Mutating an antibody Fv against a GAE domain

Target, a GAE domain-containing protein from Dothideomycetidae: MADAQSNGNGPPATAPAQAPAGAAGGGDDEWEFSSSLPDQPTELTVTNSRIKTVFSVHRENDEIVISSRISNNTAQAISDLTFQLAVTKGLSLHLQPQSSRSLAPSQSNGITQTIRLQGVERGKGNGVKLRWRAGYSIAGVGMNEQGEIVGLGVL

Starting Fv, heavy (HC) and light (LC) variable domains: VH: QVQLVQSGAEVKKPGASVKVSCKASGYISDLSDFHWVRQAPGQRLEWMGWIYPKNGKTRYSQKFQDRVTITRDTSTTTAYMELSSLRSEDTAVYYCALGGEDDFIDVFEIWGQGTMVTVSS VL: DIVMTQSPDSLAVSLGERATINCKSSQSLLNKYNQINALAWYQQKPGQPPNLLIYWADLRASGVPDRFSGSGSGTDFTLTISSLQAEDVAVYYCHQSRSPPHTFGGGTKVEIK

Predicted complex (target, then binder):
Amino acid sequence: MADAQSNGNGPPATAPAQAPAGAAGGGDDEWEFSSSLPDQPTELTVTNSRIKTVFSVHRENDEIVISSRISNNTAQAISDLTFQLAVTKGLSLHLQPQSSRSLAPSQSNGITQTIRLQGVERGKGNGVKLRWRAGYSIAGVGMNEQGEIVGLGVL
Amino acid sequence: QVQLVQSGAEVKKPGASVKVSCKASGYISDLSDFHWVRQAPGQRLEWMGWIYPKNGKTRYSQKFQDRVTITRDTSTTTAYMELSSLRSEDTAVYYCALGGEDDFIDVFEIWGQGTMVTVSS
Amino acid sequence: DIVMTQSPDSLAVSLGERATINCKSSQSLLNKYNQINALAWYQQKPGQPPNLLIYWADLRASGVPDRFSGSGSGTDFTLTISSLQAEDVAVYYCHQSRSPPHTFGGGTKVEIK
Repeated sequence: MADAQSNGNGPPATAPAQAPAGAAGGGDDEWEFSSSLPDQPTELTVTNSRIKTVFSVHRENDEIVISSRISNNTAQAISDLTFQLAVTKGLSLHLQPQSSRSLAPSQSNGITQTIRLQGVERGKGNGVKLRWRAGYSIAGVGMNEQGEIVGLGVL
Repeated sequence: QVQLVQSGAEVKKPGASVKVSCKASGYISDLSDFHWVRQAPGQRLEWMGWIYPKNGKTRYSQKFQDRVTITRDTSTTTAYMELSSLRSEDTAVYYCALGGEDDFIDVFEIWGQGTMVTVSS
Repeated sequence: DIVMTQSPDSLAVSLGERATINCKSSQSLLNKYNQINALAWYQQKPGQPPNLLIYWADLRASGVPDRFSGSGSGTDFTLTISSLQAEDVAVYYCHQSRSPPHTFGGGTKVEIK
């Protein structure tokens, strides 16, 4: 229940800087080796406008881990980018620091960020709602993008 | 759409108690909390506390802790606020509000119409 | 408790002119875990409950006209009405939900000059 007046977030769990590599493909091992592969992340295109934001989502123990990657779709530099994210009440969300606040013209995946969610029961990831906002500047002009994500996958 | 309908105006004497009801119509998210906020004439809004209707858990502003009781009726989706040992400075409009019905707003988008409580000798 | 201080207490503005209302909090309202400022603005007309205008410091609630905008971060916040209309005569309150208890500013009464 919301002891922290509807905006409390729990402390983060330990997180890797990048999501582990997930691999499809059978490799040279025969059958049955797929049970030894890490869980395949689910990818979500969060937005694809002036910026492109993609979430790779997987579960680590009791947490859902999101690896966020932001690209610059424009021919102009982006500066002062801040990504904000809110989640369904009752869950704990922690945005780890962004790798950068700027993107060179046409830069792919120039801002990365790890996001951790606690409190989502196994199999219930499609019940998660997120609201996001990205504020940034191009040539000194402030821009905003925002949206919602309904469901992260079964997880 | 959810609407909050509150009980009617009350006139009370000092030392009495008042109990104000707040009934929700329409769907309420399982995560919604009822909040109580009052406003004395010409004064700012003042948060009093909240209740989670599903399990009855409450939290009160320390200012009102000793005098306020917030309860609910699980069968009717109704919250109640009772304020005891009334004083003239408790004269105010008492509002109920939902704390983030759509889960993304940490603020009060849905308010009841308000209940005027007048405390006079 | 987080103290919310609004200024000015009242403001008289001609139709079509800009109104600017400031709100200062005694502590940062920025939640470092989600990067959200837990600051909202409400409009209240006589005899009515408050009506949500702005949340997260700068996002307009559904149905709120574009002339209303919010800005600021941390401890200093501003509500701007870019072109005042007759129906904007009201008292405006800022509200913090960062830390219990929820607290509100003292209000700013906006009137037509």

The site spans target residues 82–95, mostly strand with a loop at 89–91, plus strand residues 129–133, Gln146 and Glu148. Numbering is sequential along each chain, and residues without HC or LC are the target's. All structures and effects here were computed, and none was measured.

Trial 1. The HC p.Asp102Phe variant was predicted to bind far more strongly than the start, and became the running best. The start had no reliable docking position, whereas this CDR-H3 phenylalanine settled against Ala86, Val87, Lys129, Leu130 and Arg131. Presumably the ring suited the hydrophobic residues and long side-chain stems there better than a carboxylate.

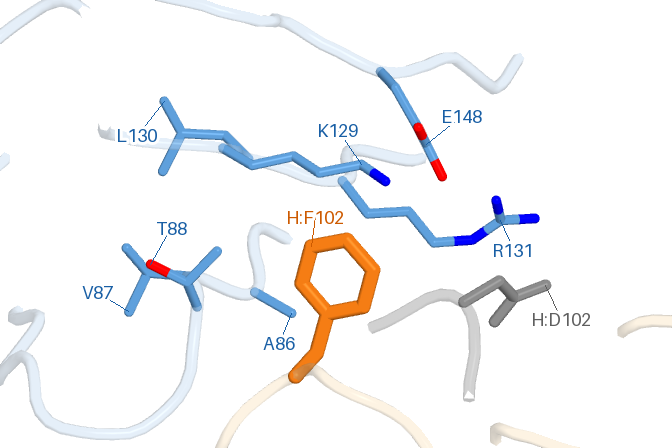
HC p.Asp102Phe near target Ala86, Val87 and Arg131, with the old side chain gray, the new one orange and the target blue. These views use one predicted model apiece and draw its polar contacts as dashes; a bond that most other predictions lack is treated as absent in the text.

Trial 2. The predicted binding call for HC p.Phe104Lys/LC p.Leu59Arg was a large loss. HC Phe104 had rested on Asn9 and Gly10, and LC Leu59 (CDR-L2) on Arg133; the variant had no dependable placement. Added positive charge may have been unwelcome near the target's arginines.

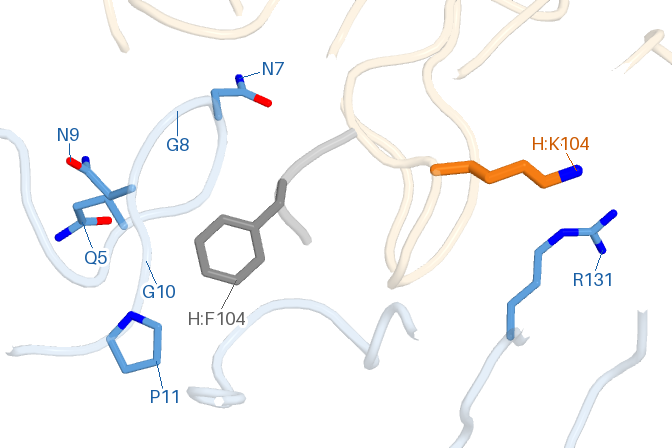
HC p.Phe104Lys overlaid on the earlier pose, near target Asn9 and Gly10.

Trial 3. So here was the deal with LC p.Asn31Asp/p.Gln35Val/p.Arg98Pro: it was predicted to bind worse. LC Val35 kept the backbone hydrogen bond to Gln84 and reached Thr82. However, LC Pro98 lost the arginine's hydrogen bond to Gly8, LC Asp31 lost a faint touch on Gly10, and LC Tyr33 left Pro11. A looser hold on the target's N-terminal stretch might explain it.

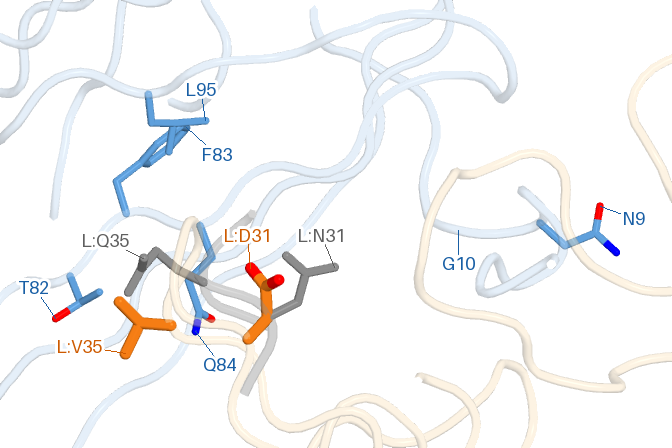
LC p.Gln35Val and p.Asn31Asp with target Gly10, Thr82 and Gln84.

Trial 4. One would have expected LC p.Asn34Ala/p.Asn37Arg/p.Arg98Gln to bind far more weakly than the running best. LC Asn34 had paired with the Leu85 backbone, LC Asn37 had grazed Gln84, and LC Arg98 had bonded to Gly8. No convincing complex remained, so the culprit was unclear.

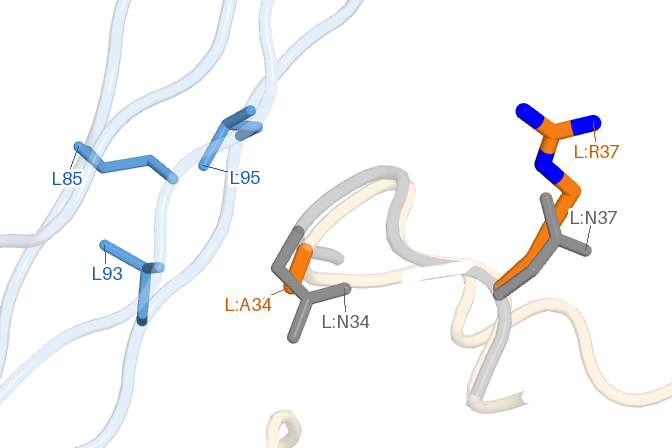
LC p.Asn34Ala and p.Asn37Arg near target Leu85, Leu93 and Leu95.

Trial 5. With LC p.Tyr33Asn/p.Asn34His, the modelled binder appeared to bind more tightly, and both mutations were kept. These CDR-L1 positions preserved their backbone pairing with Leu95 and Leu85. LC Asn33 gave up Gly10 and Pro11 but hydrogen-bonded to His94, while LC His34 added a bond to the Leu85 backbone and leaned on Leu93. That plausibly outweighed HC Glu101 slipping off Lys129.

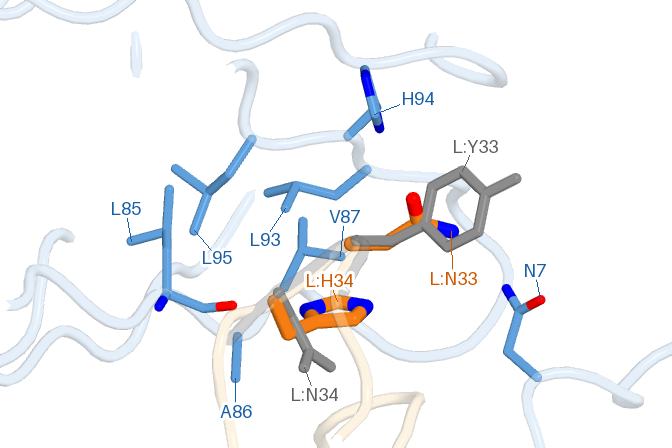
LC p.Tyr33Asn/p.Asn34His beside target Leu85, Leu93, His94 and Leu95.

Trial 6. HC p.Ile105Asp/LC p.Leu59Ile/LC p.Pro100Tyr produced tighter predicted binding and became the running best. HC 105, previously without a lasting contact, formed a salt bridge to Arg131. LC 59 stayed on Arg133, and LC 100 remained unengaged. HC Phe102 also reached Glu148, while LC Ile36 left Gln84. The charge pairing may have helped, though it wasn't tested alone.

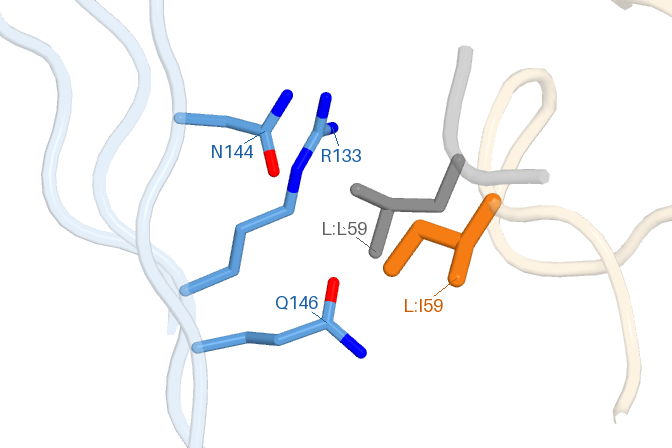
LC p.Leu59Ile beside target Arg133 and Gln146.

Trial 7. The LC p.Ile36Glu/p.Tyr55Val variant was predicted to bind far less strongly. LC 36 traded packing on Ala86 for a hydrogen bond to Gln84 and a salt bridge to Arg133, while framework position LC 55 lost its light touch on Arg131 and Gln146. LC His34 lost its bonds to Leu85, and the new polar contacts apparently could not compensate.

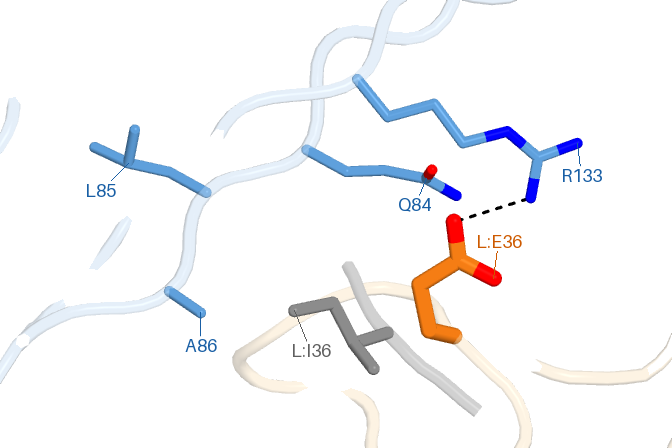
LC p.Ile36Glu among target Gln84, Ala86 and Arg133.

Trial 8. The computed binding call for HC p.Asp103Phe/LC p.Ile36Leu/LC p.Ile59Tyr was a large loss. HC 103 kept its backbone pairing with Val87, LC Leu36 added Gln84 to Ala86, and LC Tyr59 added Gln146 to Arg133. Elsewhere, packing slipped between HC Phe102 and Glu148, LC Asn33 and His94, and LC Trp56 and Gln84. Bulkier side chains may have unseated the binder, but the contacts didn't settle it.

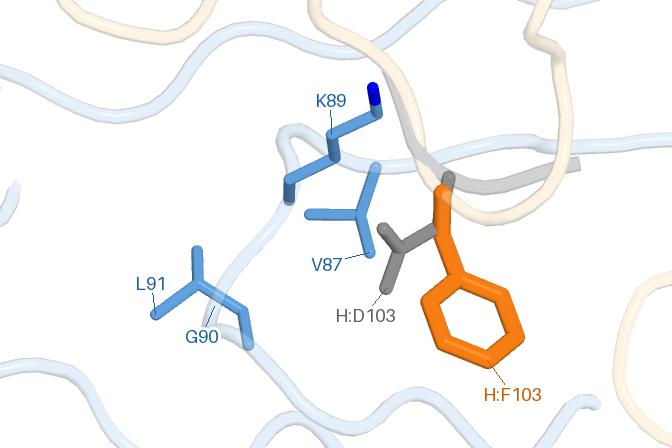
HC p.Asp103Phe near target Val87, Lys89 and Gly90.

Trial 9. The story with HC p.Gly99Asn/p.Gly100Val was much worse predicted binding. These CDR-H3 glycines had sat by Lys89, with HC Gly100 hydrogen-bonding to it through the backbone. The Fv docked differently, leaving HC Asn99 without a partner and HC Val100 brushing Arg133 and Gln146. Perhaps the loop lacked room for these side chains.

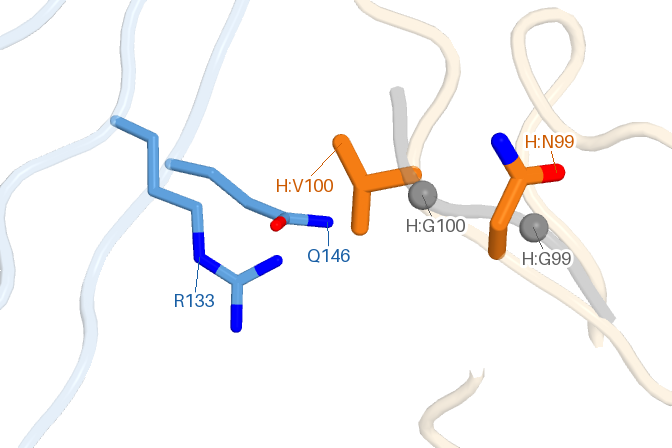
HC p.Gly99Asn/p.Gly100Val near target Arg133 and Gln146, with the old binder overlaid on the new pose.

Trial 10. One would have expected LC p.Trp56Ala to bind far more weakly than the running best. The CDR-L2 tryptophan had covered Gln84, Ala86 and Arg131; alanine only skimmed Gln84. The pairing of HC Asp103 with Val87 and the bond from LC Asn33 to His94 also went, suggesting that the broad ring steadied the wider interface.

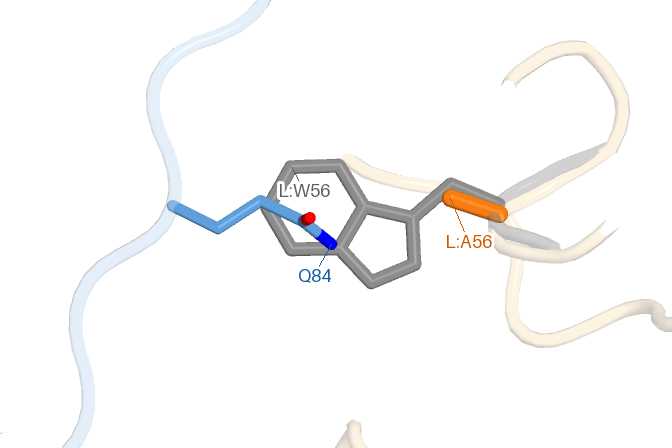
LC p.Trp56Ala beside target Gln84, with the old binder overlaid on the new pose.

Trial 11. With HC p.Leu31His/LC p.Gln35Asn, the modelled binder appeared to hold more tightly, and both were carried forward. HC 31 (CDR-H1) stayed against Thr88. LC Asn35 gave up Thr82 and Leu95, kept Gln84 and gained a hydrogen bond to the Phe83 backbone, while LC Ile36 regained Gln84. The shorter amide may have fitted the strand better.

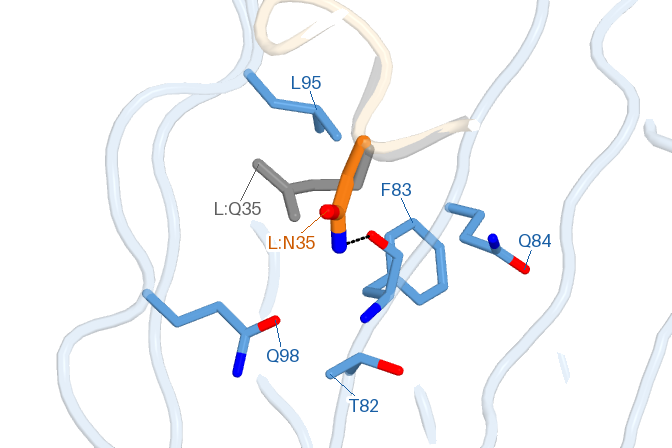
LC p.Gln35Asn beside target Phe83 and Gln84.

Trial 12. LC p.Asn35Asp/p.Asp58Gly produced much looser predicted binding. LC Asp35 kept the bond to Gln84 but lost the one to Phe83, consistent with aspartate lacking a side-chain donor. LC Gly58 gave up the salt bridge to Arg133. Either loss could have mattered.

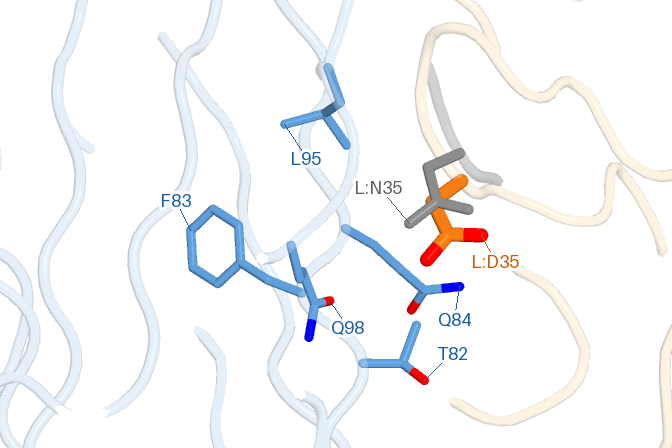
LC p.Asn35Asp near target Phe83 and Gln84, with the old binder overlaid on the new pose.

Trial 13. The HC p.Gly100Ser/p.Phe104Pro variant was predicted to bind more strongly, and became the running best. HC Ser100 retained the backbone bond to Lys89, so glycine was not essential there. HC Pro104 nestled against Ala86, where the phenylalanine by then had no stable contact, and HC Asp103 gained a salt bridge to Lys89. Proline may have stiffened CDR-H3 in a useful shape.

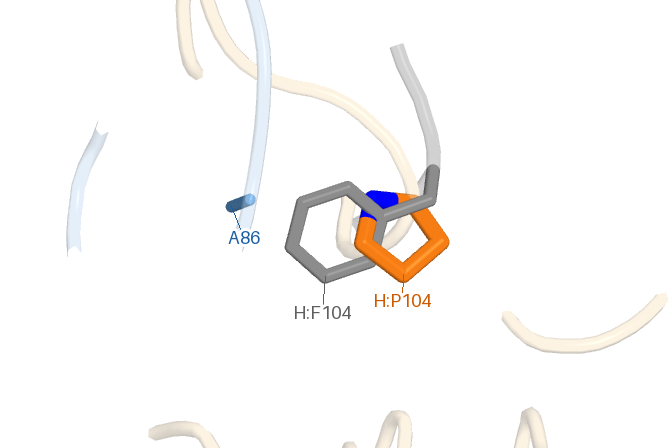
HC p.Phe104Pro beside target Ala86, with the old binder overlaid on the new pose.

Trial 14. The predicted binding call for HC p.Ser32Ala/p.Leu98Trp was essentially no change, and neither was kept. These positions made no persistent target contact before or after. A new touch between HC Trp50 and Met1 seemed to add little.

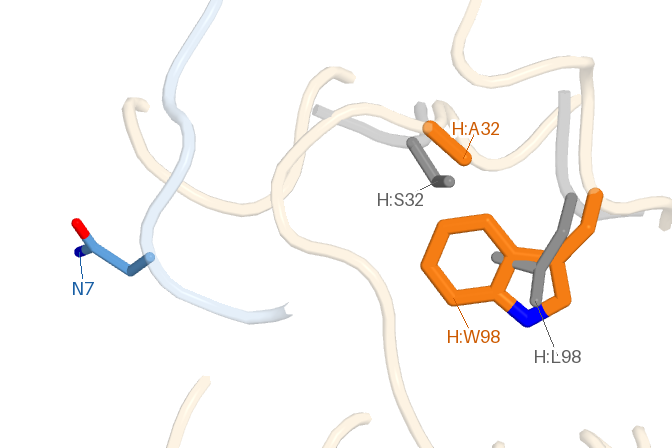
HC p.Ser32Ala/p.Leu98Trp with target Asn7.

The overall best came from trial 13, combining the mutations of trials 1, 5, 6, 11 and 13. It had a confidently modelled interface and far better predicted binding than the start.

Final Fv: VH: QVQLVQSGAEVKKPGASVKVSCKASGYISDHSDFHWVRQAPGQRLEWMGWIYPKNGKTRYSQKFQDRVTITRDTSTTTAYMELSSLRSEDTAVYYCALGSEFDPDDVFEIWGQGTMVTVSS VL: DIVMTQSPDSLAVSLGERATINCKSSQSLLNKNHNINALAWYQQKPGQPPNLLIYWADIRASGVPDRFSGSGSGTDFTLTISSLQAEDVAVYYCHQSRSYPHTFGGGTKVEIK

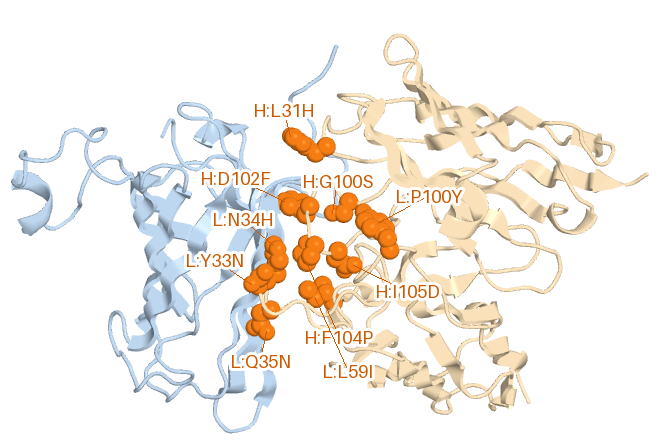
The final complex, with the target pale blue, the binder pale orange and side chains changed from the start as orange spheres.

So what did this target want? The predictions favored aromatic rings over its strands, most clearly HC Phe102 on Ala86, Val87 and residues 129–131, and LC Trp56 on Gln84, Ala86, Arg131 and Arg133. Nonpolar LC Ile36, LC Ile59 and HC Pro104 filled in around them. They also favored neutral polar residues at LC 33–35 (Asn, His, Asn), bonding to His94 and the backbones of Phe83, Leu85 and Leu95.

Acidic side chains suited the basic rim: HC Asp33, Asp103 and Asp106 for Lys89, HC Glu101 for Lys129, and LC Asp58 for Arg133. The HC Asp105 bridge to Arg131 was absent from the final model.

The predictions argued against alanine at LC 56 or aspartate at HC 102. Less certainly, since these came in combinations, they disfavored added positive charges, acids at LC 35–36, bulk at HC 99–100 (serine fitted at 100), and larger rings at HC 103 or LC 59.